A lone tryptophan sits in a loop of the target, a bacterial proline–tRNA ligase, among nonpolar side chains flanked by acidic ones. The binder is a 73-residue miniprotein with three helices. All structures and outcomes here are computed predictions, and none has been checked by experiment.

Target sequence: MRGVEVGHIFKLGTKYSEAMNCTFVDKEGKSHPIQMGCYGIGVERTAAAVIEQHYDENGIKWPLSVAPYHVIVVPVNMKKEEQVENAEKIYKQLESIGVETILDDRDERPGFKFKDAELIGIPMRITVGKDIVEGKVEFILRETGEKELIALEDIEARVREEFKKNNVRL

Starting binder: QSPAERLFSRAYSIFESAIRRGESERKVLRVLLIFQHAAAFLVRRGRMSEEELREFSQFLEDLLERQREIARQ

Substitutions are always in the binder. Each design is made from, and compared with, the best one so far, called the baseline.

## Design 1

If tested, aspartate 62 to glutamate with glutamate 65 to phenylalanine should come out level with the baseline. Asp62 only grazes target Leu12, and neither new helix 3 side chain holds a contact. The starting binder is kept.

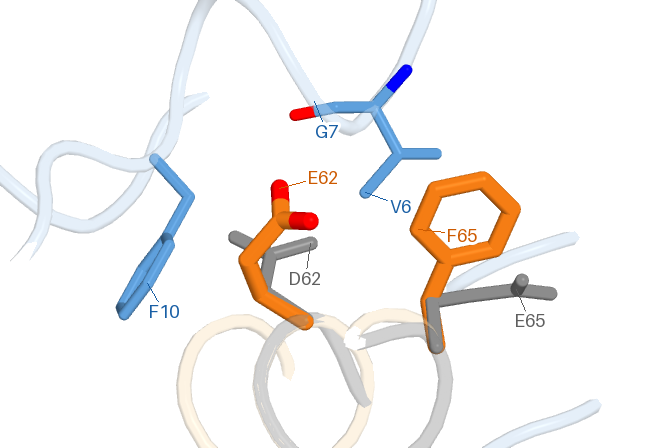
Aspartate 62 to glutamate and glutamate 65 to phenylalanine near target Val6 and Phe10, with old side chains gray, new ones orange and target residues blue. These views use one predicted model apiece and draw its polar contacts as dashes; the description keeps to bonds found in a majority of the models.

## Design 2

Serine 17 to tyrosine is predicted to weaken engagement sharply. Ser17, in helix 1, hydrogen-bonds to target Asp105, whereas the variant has no reliable placement. The ring may be too bulky for this spot.

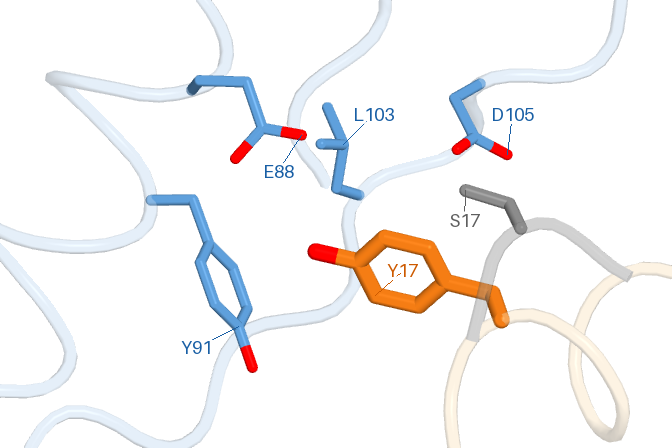
Serine 17 to tyrosine, with target Tyr91, Leu103 and Asp105.

## Design 3

In this model, alanine 18 to methionine appears to improve binding. Ala18, in helix 1, has no stable contact, and Met18 only brushes target Tyr69. The benefit may come from the shifted pose, in which binder Phe8, Tyr12 and Val31 reach target Tyr16, Met20 and Ile102, respectively. This becomes the baseline.

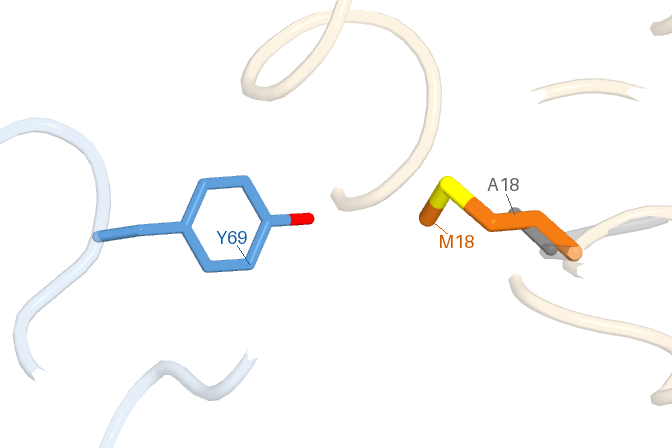
Alanine 18 to methionine beside target Tyr69.

## Design 4

Glutamate 69 to methionine should tie with the baseline if tested. This helix 3 position gives up its packing against target Phe24, which seems dispensable. The substitution is dropped.

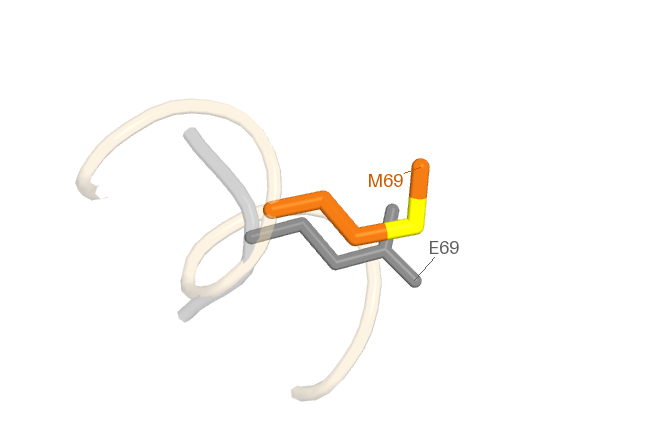
Glutamate 69 to methionine, with no target residue nearby.

## Design 5

Predicted engagement falls steeply with leucine 63 to isoleucine. Leu63 scarcely reaches target Ile34 and its replacement holds no contact, so direct interactions explain little. Branching near the backbone may disturb the helical bundle; the pose shifts, and binder Arg20 loses its salt bridge to target Asp105.

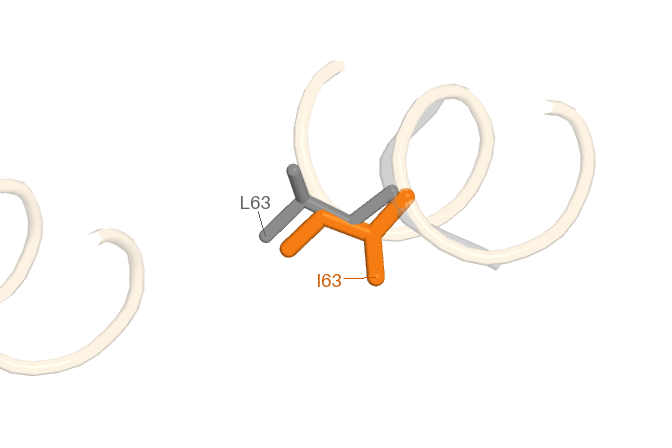
Leucine 63 to isoleucine, with no target residue in range.

## Design 6

Alanine 38 to glutamate with leucine 63 to isoleucine leaves the modelled binder far worse at binding. Ala38, in helix 2, rests on target Ile120, whereas Glu38 meets target Ile102 in a different pose. A charge plausibly suits this nonpolar patch poorly, but the position 63 substitution is already very costly alone.

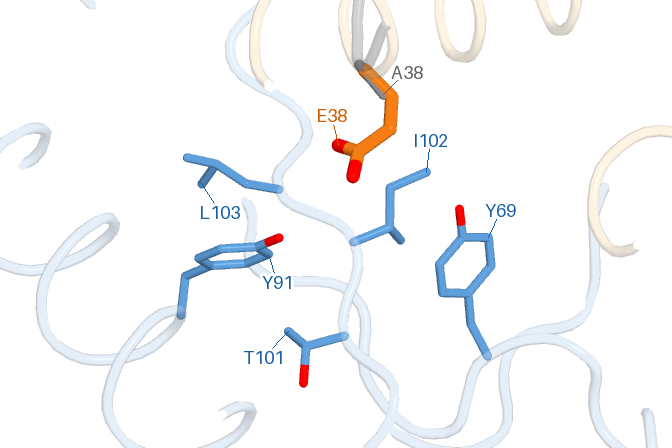
Alanine 38 to glutamate, with target Tyr69, Ile102 and Leu103.

## Design 7

A test of arginine 66 to glutamate should find it even with the baseline. This helix 3 position loses contact with target Cys22, while binder Arg10 gains a salt bridge to target Glu108, perhaps in compensation. The baseline stands.

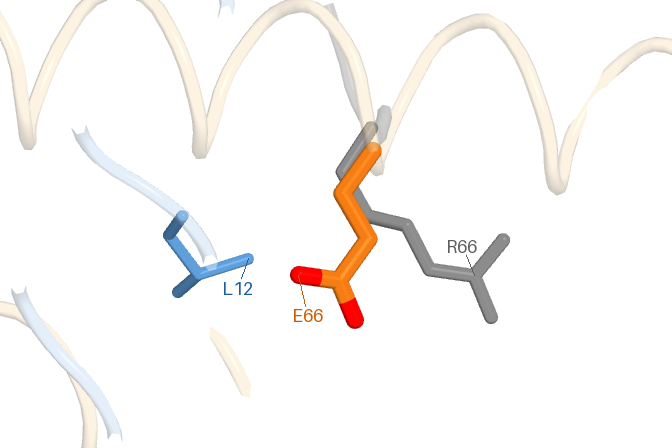
Arginine 66 to glutamate near target Leu12.

## Design 8

With serine 9 to threonine, glutamine 36 to glutamate, arginine 44 to aspartate and leucine 63 to lysine, computed engagement drops greatly. Position 36 moves from target Ile41 to a salt bridge with target Lys15. Position 44 trades its salt bridge with target Glu52 for hydrogen bonds to target His8. Thr9 and Lys63 hold no contacts. Losing Leu63 is a suspect, though not isolated here.

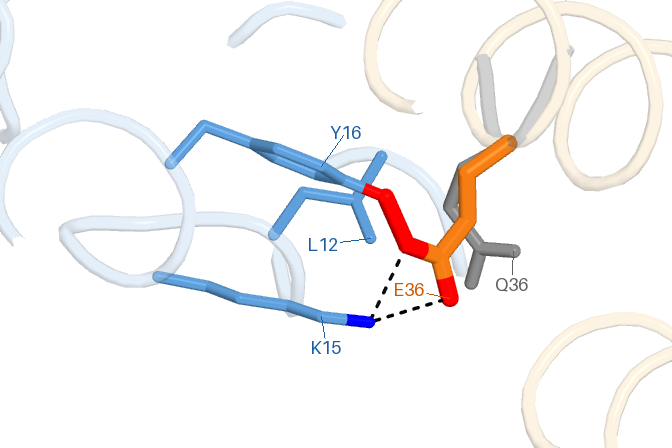
Glutamine 36 to glutamate, with target Leu12, Lys15 and Tyr16.

## Design 9

In the model, arginine 30 to tryptophan makes binding much poorer. Arg30, in helix 2, hydrogen-bonds to the backbone of target Pro68 and pairs with target Glu100. Trp30 lies against target Val43, Pro68 and Tyr69 but forms neither polar link, suggesting that packing cannot replace them.

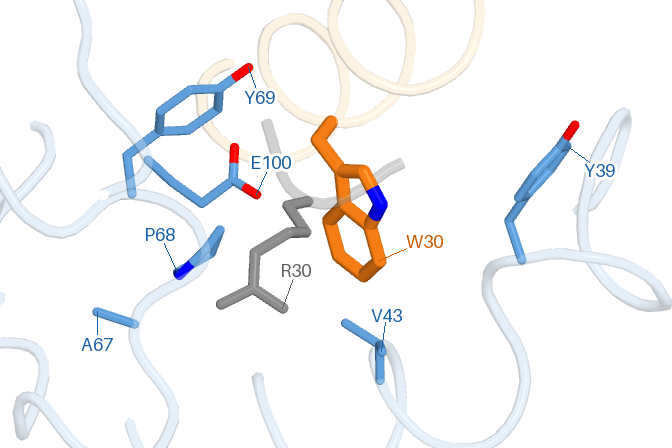
Arginine 30 to tryptophan, with target Pro68, Tyr69 and Glu100.

## Design 10

Glutamate 55 to aspartate with leucine 63 to histidine should finish far behind the baseline if tested. The shorter Asp55 no longer rests on target Leu12, and His63 has no stable contact. The result fits a structural need for Leu63, although either substitution could contribute.

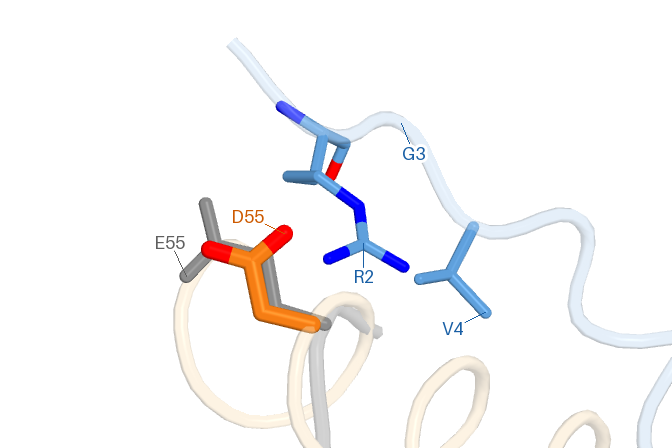
Glutamate 55 to aspartate near target Arg2 and Val4.

## Design 11

Isoleucine 14 to asparagine, arginine 26 to tyrosine, arginine 30 to phenylalanine and glutamate 65 to tyrosine together greatly reduce predicted engagement. No dependable pose emerges. Plausible causes include removing both arginines that pair with target Glu100 and making position 14 polar against target Ile102.

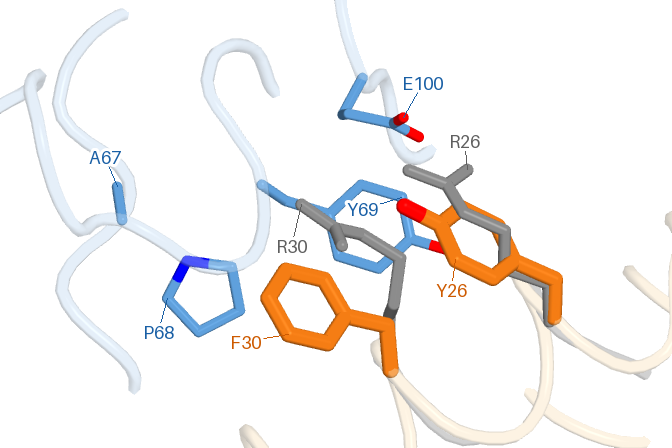
Arginine 26 to tyrosine and arginine 30 to phenylalanine, laid onto the earlier pose beside target Tyr69 and Glu100.

## Design 12

Valine 31 to methionine with glutamine 36 to tyrosine appears to strengthen modelled binding. In helix 2, Val31 packs against target Tyr69 and Ile102, whereas Met31 only skims Tyr69. Position 36 leaves target Ile41 to lie against target Leu12 and Met36 and hydrogen-bond to target Glu44. A ring bearing a hydroxyl may suit this mixed surface, but neither substitution is isolated. Both enter the baseline.

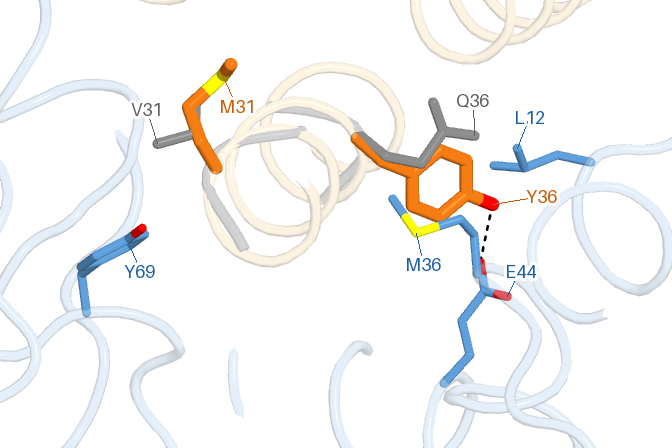
Valine 31 to methionine and glutamine 36 to tyrosine, with target Leu12, Met36, Glu44 and Tyr69.

## Design 13

If tested, phenylalanine 8 to isoleucine with tyrosine 12 to tryptophan should match the baseline. Neither helix 1 position holds a target contact before or after, which probably explains the tolerance. Neither substitution is kept.

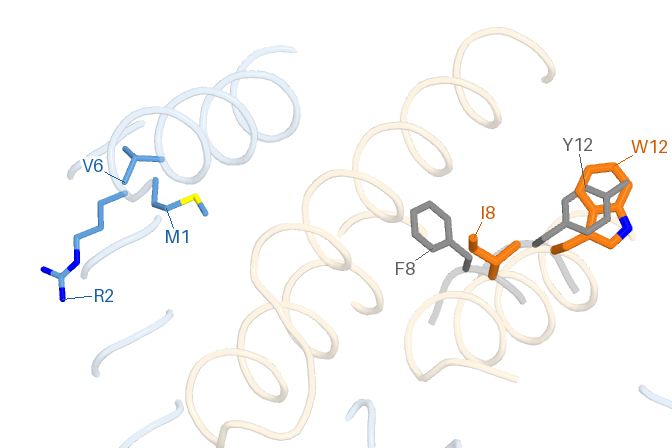
Phenylalanine 8 to isoleucine and tyrosine 12 to tryptophan near target Met1, Arg2 and Val6.

## Design 14

Engagement is expected to wane with arginine 20 to tyrosine and arginine 68 to isoleucine. Position 20, in helix 1, loses its salt bridge to target Asp105, while position 68, in helix 3, gains packing on target Tyr16. The lost charge pair may outweigh the new contact.

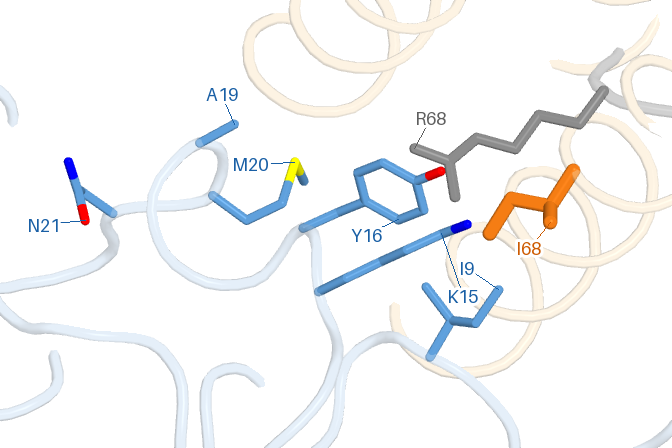
Arginine 68 to isoleucine, with target Lys15, Tyr16 and Met20.

## Design 15

In this model, arginine 10 to tyrosine, leucine 29 to isoleucine, histidine 37 to serine and arginine 45 to glutamine together improve binding. Position 10 exchanges a salt bridge with target Asp116 for packing across target Arg106, Asp116 and Ile120. Position 29 goes from grazing target Cys22 to resting on target Lys15 and Tyr16. Ser37 keeps target Trp62 but releases Ile51, and Gln45 gives up target Glu52 and Tyr55. Broader packing may outweigh these losses, though no single substitution can be credited. All are carried forward.

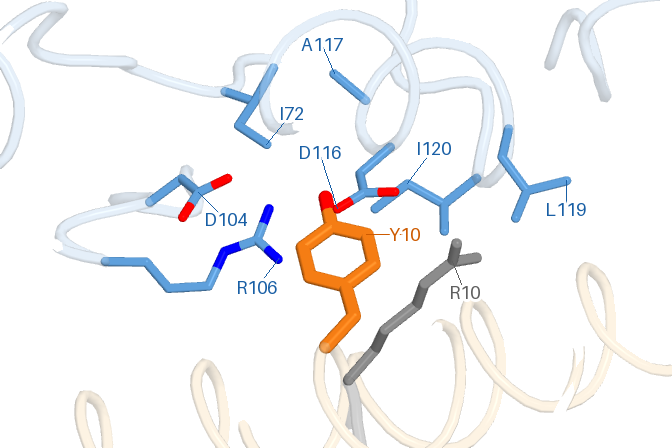
Arginine 10 to tyrosine, with target Arg106, Asp116 and Ile120.

## Design 16

Arginine 44 to leucine should come out level with the baseline in a test. This helix 2 position loses its salt bridge to target Glu52, keeps target Ile51 and adds target Val6 and Ile9. Nonpolar packing apparently offsets the charge pair. Arg44 is retained.

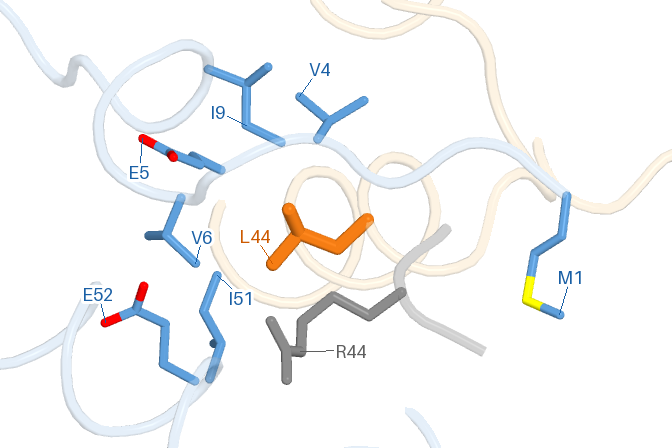
Arginine 44 to leucine, with target Val6, Ile9, Ile51 and Glu52.

## Design 17

Predicted engagement is about unchanged by isoleucine 34 to leucine, tyrosine 36 to glutamine, serine 37 to phenylalanine and arginine 54 to glutamate. Leu34 keeps the same partners, and Phe37 adds target Ile9, Ala47 and Ile51 to Trp62. Position 36 moves from target Ile9 to Leu12, and position 54 loses its salt bridge to target Glu5. Gains and losses may cancel, and the baseline stands.

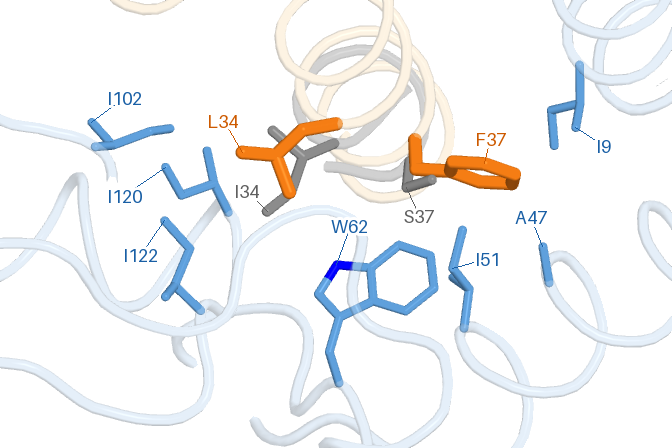
Isoleucine 34 to leucine and serine 37 to phenylalanine, with target Ile51, Trp62 and Ile120.

## Final binder

Design 15, which includes the substitutions of designs 3 and 12, is the best overall. It is predicted to bind far better than the starting binder, with a confidently modelled interface.

Final sequence: QSPAERLFSYAYSIFESMIRRGESERKVIRMLLIFYSAAAFLVRQGRMSEEELREFSQFLEDLLERQREIARQ

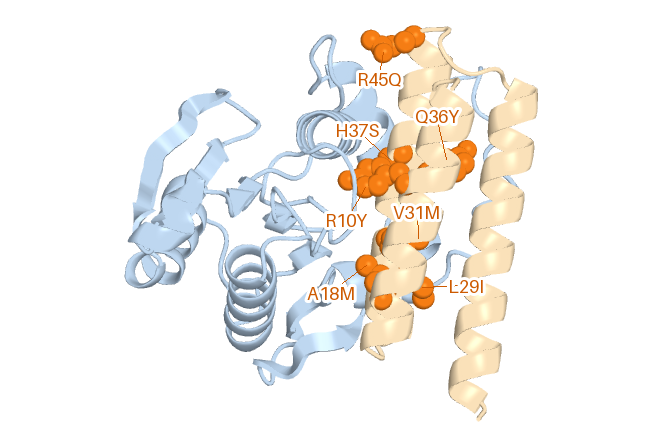
The final complex, with the target pale blue, the binder pale orange and side chains that differ from the start as orange spheres.

## What the target wants

The predictions favor a nonpolar face on helix 2, with binder Ile34, Phe35, Ala38, Phe41 and Leu42 covering target Ile51, Trp62, Pro68, Leu119, Ile120 and Ile122. Binder Tyr10 and Ile14 extend the packing along helix 1. Met18 is favored on its own, whereas Tyr10, Ile29, Met31, Tyr36, Ser37 and Gln45 are supported only in combination.

Around this core, the models favor positive side chains facing target acids: binder Arg26 and Arg30 at Glu100, Arg20 and Arg21 at Asp105, and Lys27 at Glu95. Binder position 17 appears to need a small hydrogen-bonding residue, while position 44 accepts arginine or leucine.

The predictions argue against aromatic rings at binder positions 17 and 30 and, less directly, at 20. They also disfavor replacing Leu63, even though it hardly meets the target.